# Designing a nanobody against a bacterial nucleotidyltransferase domain

The target is a bacterial polymerase beta nucleotidyltransferase domain-containing protein.

Target sequence: MTPQHYPEDQLKADILSIAKKHFDLLTTKIFIFGSRATDKGDDRSDIDLGIESNPPISLDSLQKFKEELDNLNTLYTIDVVNFNQVSSEFNKVASQKKIYLN

Starting nanobody, numbered sequentially along the chain: QVQLVEYGGGSVQAGGYLRLSCVASGSISSILVAGWYRQAPGKERELVASIYLDGETEYADSVKGRFTISRDNAKNTVYLQMNSLKPEDTAVYYCAAKFVDRPGETYWGQGTQVTVSS

Predicted complex (target, then binder):
């Protein structure tokens, strides 16, 4: 299968479709973050995906989510960060630019 | 501004039924996901049922086969039909929703009491 241009709206929809299998989307926030996602549009590299939930998500759910994301037909690497476990310094910097999927 | 208001709570004997309504008002778009949660005294709030934009539903194991979540998009209303009620279903029931045009935000109702007596 040949990778194609992956429209932003389609990528968000596909990520959400996978997420609802593993998380309660009413209590879990899923978002794109990082300056590369919002600056000049570094289209060649990673997409940083943040997850934050109260109550916290399980490691098993997170791992299954990552595994399904890896199966998407995209040229991007999707890096998933659990924001319940990041430092307060990381959170302050990363939280400046969030694009929520849900 | 968005408001969710629950209706339909009350007292009923075990084996009875109730239908809860959650009416969304304000300047809003389509519901991305909506759900019902419940909280009994001294317990953590738990998900009871949820319904997604595409019509998929999920239920807590404790209510499967007895409760049905549905929605009426024209009225911006989400329903929970509760059949075969048990005393263990006694709780305050909360509606929650996310909307397509309001990413990152979950809106909650103030809750409605359901009491099931034996």
């Amino acid at each position: 299968m040949t990778p194609q241009h992956y429209p932003e709206d389609q990528l968000k929809a596909d990520i959400l479709s996978i997420a609802k299998k593993h998380f309660d989307l009413l209590t879990t926030k899923i978002f794109i973050f990082g300056s590369r996602a919002t600056d000049k549009g570094d289209d060649r590299s990673d997409i940083d995906l943040g997850i934050e939930s109260n109550p916290p998500i399980s490691l098993d759910s997170l791992q299954k989510f990552k595994e399904e994301l890896d199966n998407l037909n995209t040229l991007y690497t999707i890096d998933v960060v659990n924001f319940n476990q990041v430092s307060s310094e990381f959170n302050k910097v990363a939280s400046q630019k969030k694009i929520y999927l849900n | 501004q968005v408001q969710l208001v629950e209706y339909g709570g009350g007292s009923v004997q075990a084996g009875g039924y109730l239908r809860l309504s959650c009416v969304a008002s304000g300047s809003i778009s389509s519901i991305l996901v909506a759900g019902w949660y419940r909280q009994a005294p001294g317990k953590e709030r738990e998900l009871v049922a949820s319904i997604y934009l595409d019509g998929e539903t999920e239920y807590a194991d404790s209510v499967k086969g007895r409760f049905t979540i549905s929605r009426d998009n024209a009225k911006n209303t989400v329903y929970l039909q509760m059949n075969s009620l048990k005393p263990e279903d006694t709780a305050v029931y909360y509606c929650a929703a996310k909307f397509v045009d309001r990413p990152g935000e979950t809106y909650w109702g103030q809750g409605t009491q359901v009491t099931v007596s034996s």

All structures and binding outcomes here are computed predictions, with no affinity measurements behind them.

## 1. A96L

Ala96, in the nanobody's CDR3, rests against the target's Leu26. With leucine in its place, the design is expected to be a much weaker binder, and the starting sequence remains the current lead. No reliable binding pose emerges, probably because Leu26 leaves little room for a larger neighbour.

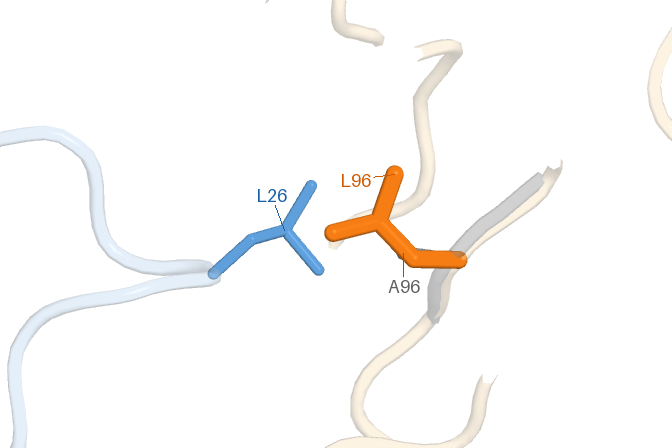
A96L overlaid on the earlier pose, with the old side chain in gray, the new one in orange and target Leu26 in blue. Throughout, dashed lines are the polar contacts of just the one model drawn; the text goes by what most predictions agree on, which may be fewer bonds.

## 2. K98R

Lys98 of CDR3, which lies against target Leu25, Leu26 and Asn102, becomes arginine. The mutation is predicted to be deleterious and is dropped. Arginine's contacts are uncertain, but since the charge is conserved, its broader guanidinium group may be the difficulty.

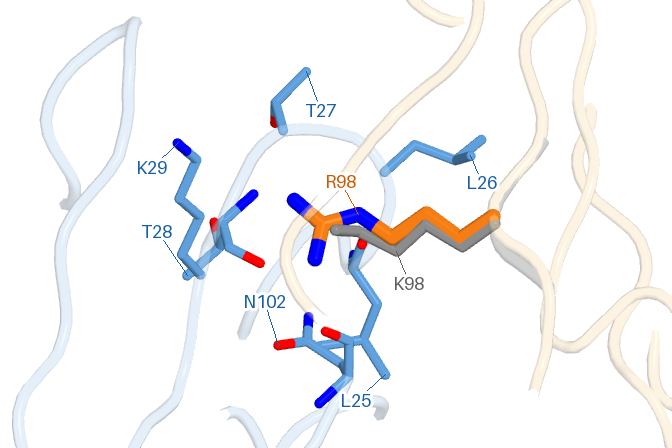
K98R beside target Leu25 through Lys29 and Asn102.

## 3. Y52N

In CDR2, asparagine replaces Tyr52, which contacts target Lys20 and Leu25. This is expected to hurt, so tyrosine stays. The variant cannot be placed with confidence, and a short polar amide probably covers those aliphatic side chains less well than a ring.

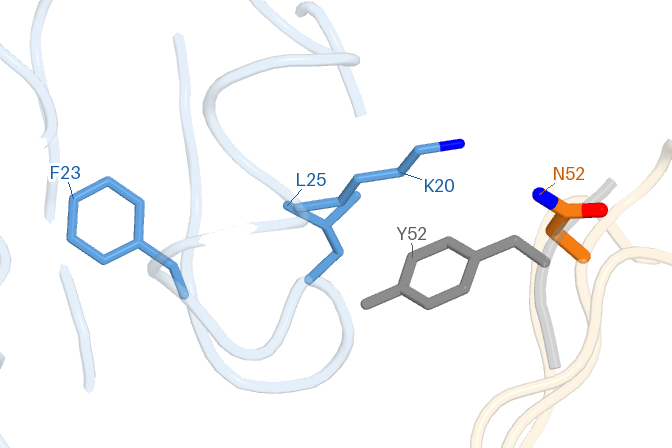
Y52N with target Lys20, Phe23 and Leu25.

## 4. P103L

Pro103 in CDR3 only grazes Tyr100 and Asn102 at the target's C-terminus. Mutating it to leucine is predicted to be beneficial, and this design becomes the current lead. Leu103 settles against both residues, suggesting that its longer reach buries surface that proline leaves open.

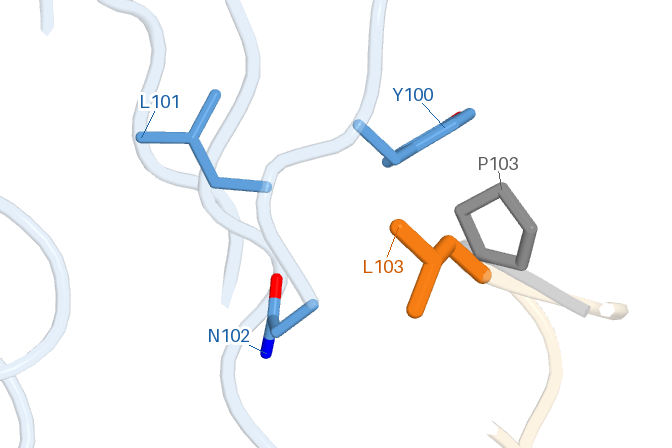
P103L beside target Tyr100, Leu101 and Asn102.

## 5. G104E

Next along CDR3, Gly104 shares a main-chain hydrogen bond with target Asn102. Glutamate here is expected to hurt badly, and glycine is retained. The complex is poorly defined; a side chain may obstruct the close approach of the backbones, or disfavor a conformation that glycine adopts easily.

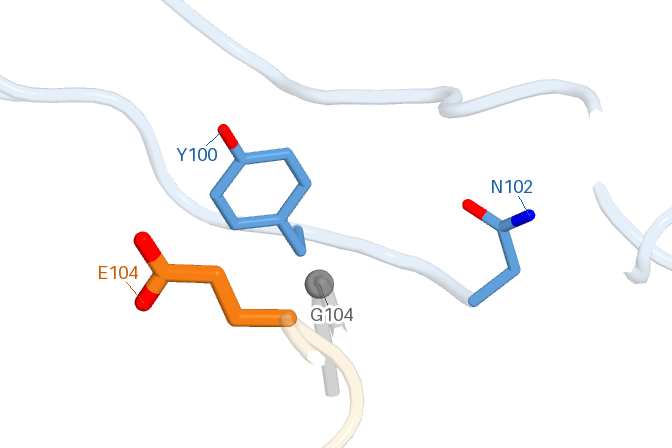
G104E near target Tyr100 and Asn102.

## 6. E56D and K98I

This design shortens CDR2's Glu56, salt-bridged to target Lys20, to aspartate, and puts isoleucine in place of Lys98, which touches target Leu25, Leu26 and Asn102. It is expected to be a stronger binder and takes over as the current lead.

Asp56 keeps the salt bridge, while Ile98 contacts Leu26 and Asn102 but gives up Leu25. The nanobody's Thr106 also gains a hydrogen bond to target Lys29. A shorter acid may be easier to order, and a hydrocarbon side chain may suit Leu26, but neither mutation can be credited alone.

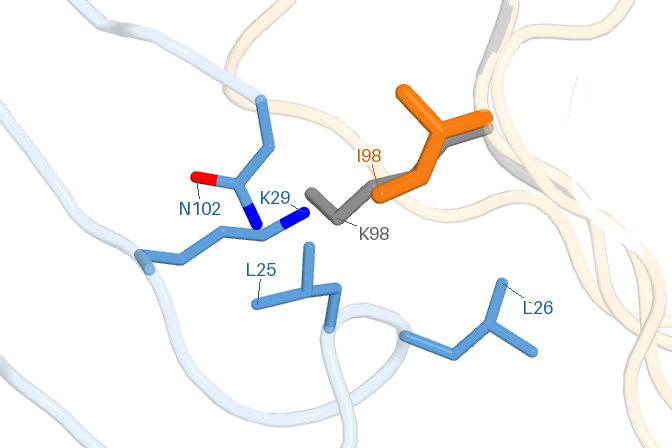
K98I among target Leu25, Leu26, Lys29 and Asn102.

## 7. A97P

Proline replaces CDR3's Ala97, which makes only glancing contact with target Leu26. The predicted effect is strongly deleterious, leaving the current lead unchanged. No dependable pose is found. Proline lacks an amide hydrogen and restricts the backbone, so it may distort the strand entering CDR3.

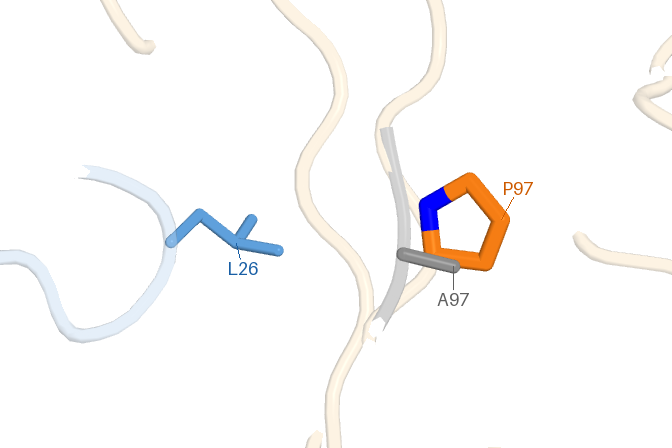
A97P superimposed on the earlier pose, beside target Leu26.

## 8. G35R and D56N

Gly35 in CDR1, just brushing target Leu26, becomes arginine, while Asp56, paired with target Lys20, becomes asparagine. A much weaker binder is expected, and neither mutation is kept.

The nanobody adopts a different pose. Arg35 hydrogen-bonds to the backbone of target Val80, and Asn56 lies against target Gln85, hydrogen-bonding to its backbone and side chain. Crowding near Leu26, loss of the negative charge, or both could disfavor the original arrangement.

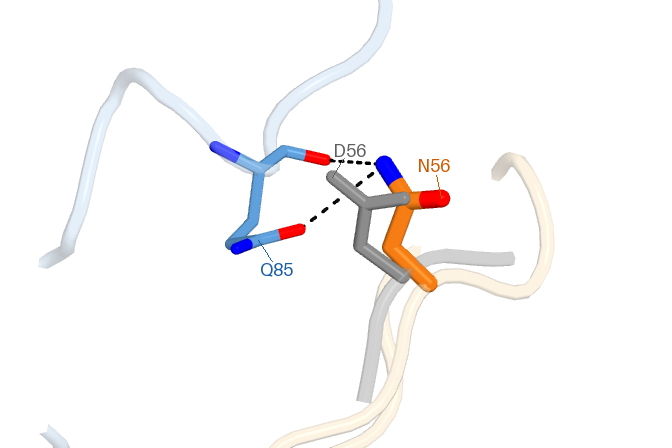
D56N near target Gln85, with the earlier binder overlaid on the variant's pose.

## 9. E58F

Glu58 of CDR2 scarcely reaches target Lys20. Swapping it for phenylalanine is expected to help, giving a new current lead. Phe58 lies against Lys20, and framework Leu47 gains contact with target Asp24. Lysine has a long hydrocarbon stem, which a ring probably exploits better than a loosely engaged acid does.

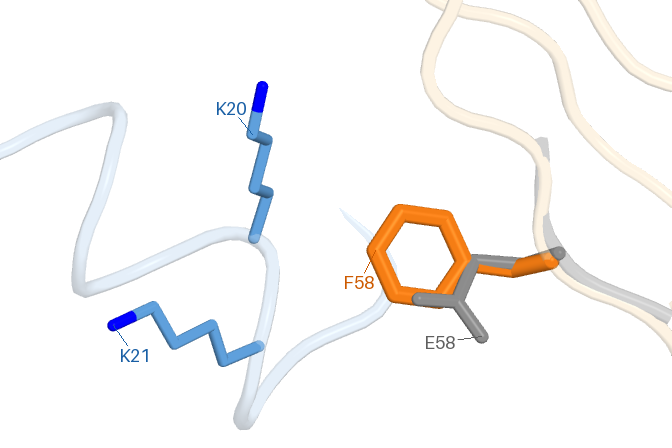
E58F with target Lys20 and Lys21.

## 10. D56R

The nanobody's Asp56, nestled against target Lys20 in a salt bridge, changes to arginine. This is predicted to be highly deleterious, so aspartate stays. The pose becomes uncertain, plausibly because a favorable ion pair gives way to repulsion between positive charges.

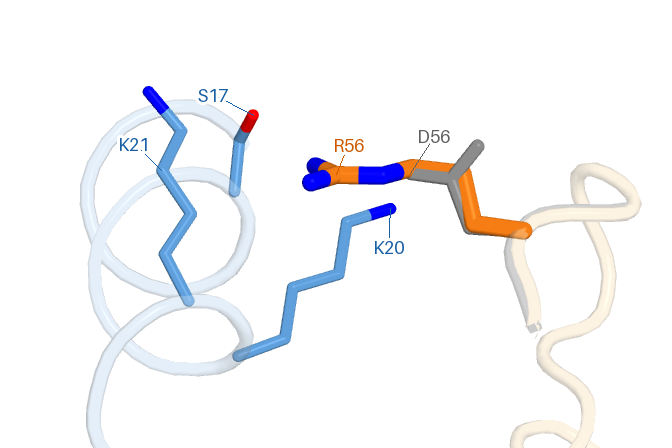
D56R laid over the earlier pose, with target Ser17, Lys20 and Lys21.

## 11. L103G

Glycine replaces Leu103, the CDR3 residue leaning on target Tyr100 and Asn102. The design is expected to be a far weaker binder and is set aside. It has no well-defined placement, and the likely costs are lost packing and a floppier loop, now with consecutive glycines.

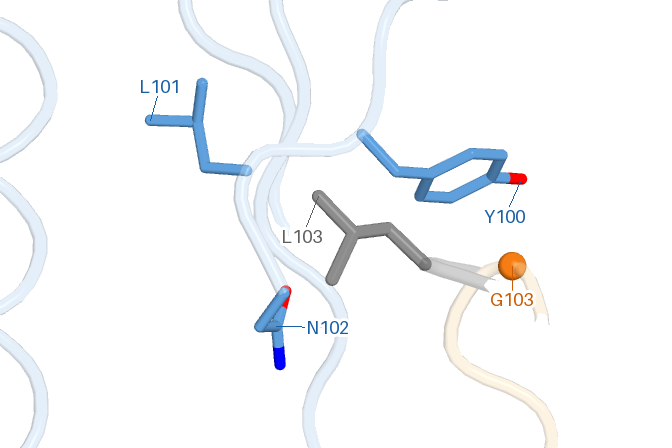
L103G next to target Tyr100, Leu101 and Asn102.

## 12. E105M

Glu105 in CDR3 has marginal contact with target Lys29. A methionine here is predicted to be neutral, and the current lead stands. Met105 engages Lys29 just as lightly, suggesting that neither side chain contributes much to the interface.

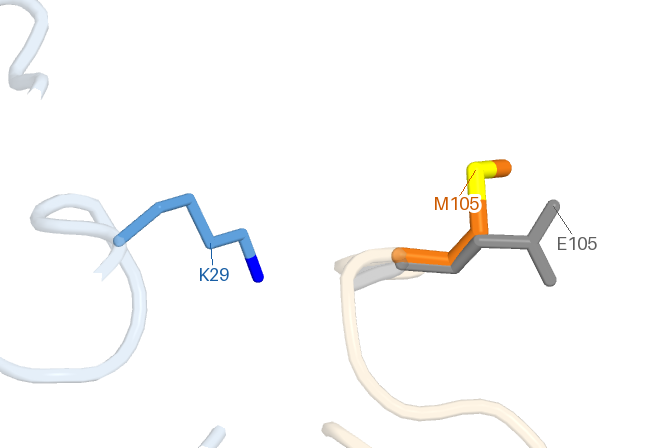
E105M beside target Lys29.

## 13. V33R and A97V

Val33 of CDR1, which sits against target Leu26, becomes arginine, and Ala97, at the fringe of that same leucine, becomes valine. Together they are expected to hurt severely, and both are discarded. No trustworthy pose remains. Charge beside a hydrophobic residue or crowding at the base of CDR3 could be responsible, but the effects cannot be separated.

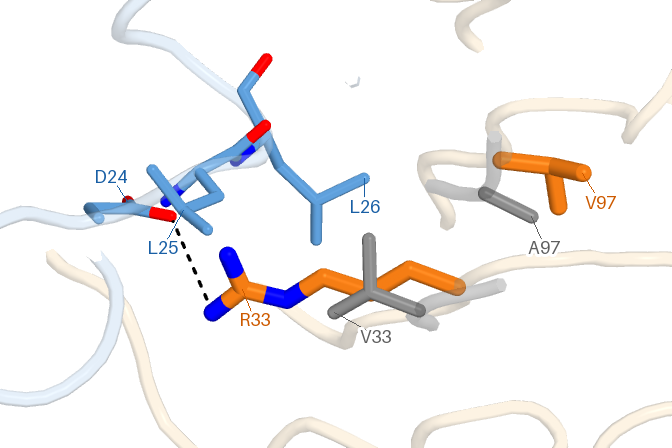
V33R and A97V with target Asp24, Leu25 and Leu26.

## 14. G104Y

Tyrosine takes the place of the nanobody's Gly104, whose backbone bonds to that of target Asn102. The prediction is a much weaker binder, so glycine is kept. Its contacts cannot be assigned reliably. With an acid and an aromatic faring similarly, the constraint is probably space or backbone geometry rather than charge.

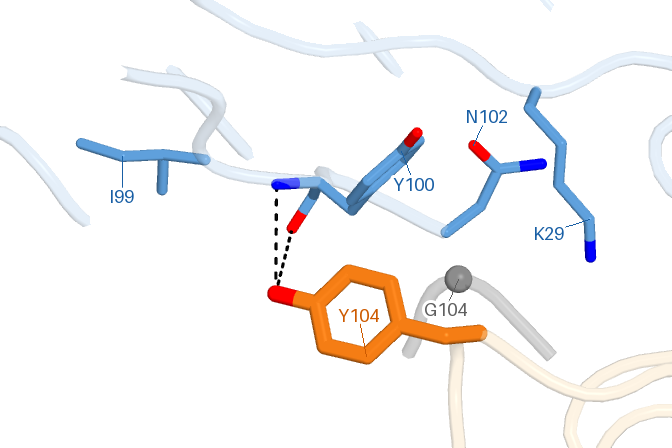
G104Y among target Lys29, Ile99, Tyr100 and Asn102.

## 15. D54M

Asp54 in CDR2 forms a salt bridge with target Lys20. Mutation to methionine is predicted to be strongly deleterious and is not carried forward. Met54 finds no consistent partner, and the nanobody's Phe58 also loses contact with Lys20. The aspartate may therefore both attract the lysine and hold it where the ring can reach it.

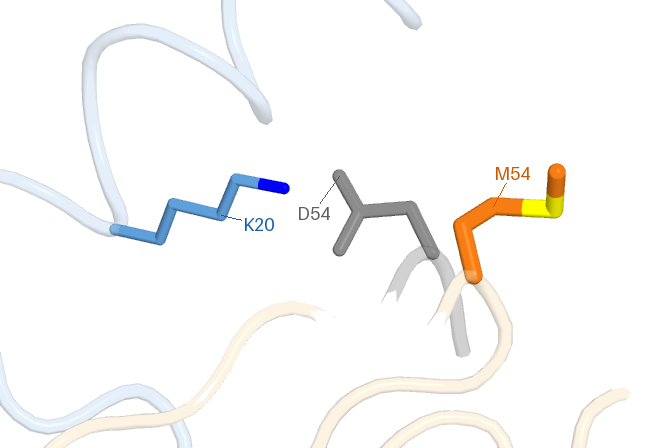
D54M near target Lys20.

## 16. L103R

CDR3's Leu103, in contact with target Tyr100 and Asn102, becomes arginine. The change is predicted to be neutral, and the current lead keeps leucine. Arg103 preserves those contacts, touches target Leu101 and hydrogen-bonds to its backbone. Its aliphatic stem probably substitutes for leucine, while the cost of ordering and desolvating it may offset the added bond.

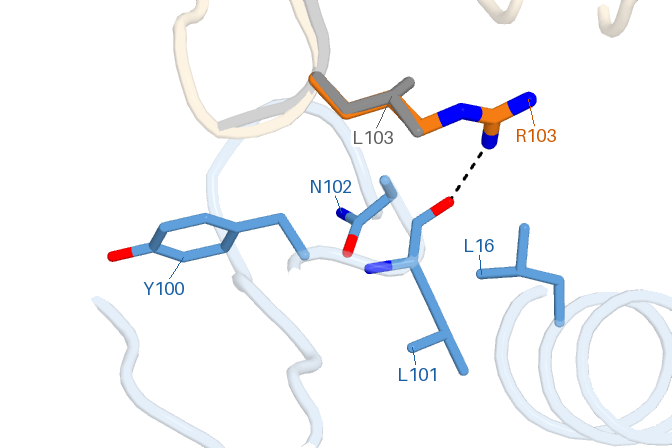
L103R with target Leu16, Tyr100, Leu101 and Asn102.

## The final design and what the target favors

Design 9 is the best overall, carrying E56D, E58F, K98I and P103L. Its interface is confidently modelled, and it is expected to be a much stronger binder than the starting nanobody.

Final sequence: QVQLVEYGGGSVQAGGYLRLSCVASGSISSILVAGWYRQAPGKERELVASIYLDGDTFYADSVKGRFTISRDNAKNTVYLQMNSLKPEDTAVYYCAAIFVDRLGETYWGQGTQVTVSS

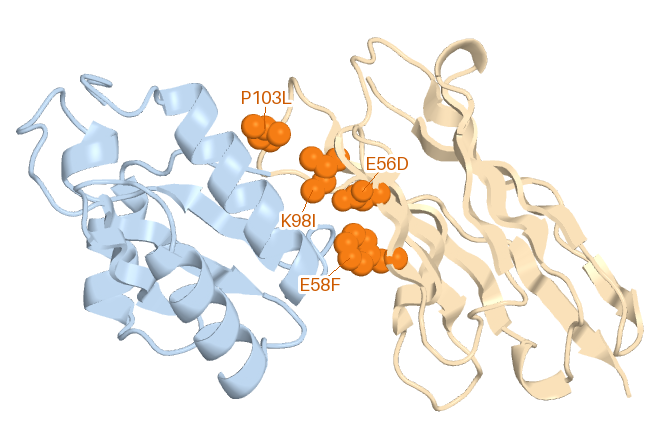
The final complex, with the target in pale blue, the nanobody in pale orange and the mutated side chains as orange spheres.

Around target Lys20, the predictions favor acids at nanobody positions 54 and 56, together with aromatic rings at 52 and 58. The acids pair with the lysine's charge while the rings provide packing.

Around target Leu26, they favor compact, uncharged side chains: the nanobody's Val33, Ile98 and Thr106, with alanine retained at 96, although Ile98 is tested only alongside Asp56. Thr106 also hydrogen-bonds to the Leu26 backbone and to target Lys29. Framework Tyr37, Leu47 and Trp108 extend this patch over target Asp24 and Thr27, with Tyr37 hydrogen-bonding to Asp24, though no mutation probes them.

At the target's C-terminus, the preference is for glycine at nanobody position 104 and a side chain at 103 long enough to reach target Tyr100 and Asn102, whether leucine or arginine.

The predictions argue against bulk at binder positions 96 or 104, proline at 97, arginine at 56 or 98, glycine at 103, and losing the ring at 52 or the acid at 54. Arginine at 33 or 35 is also suspect, though each appears only with another mutation.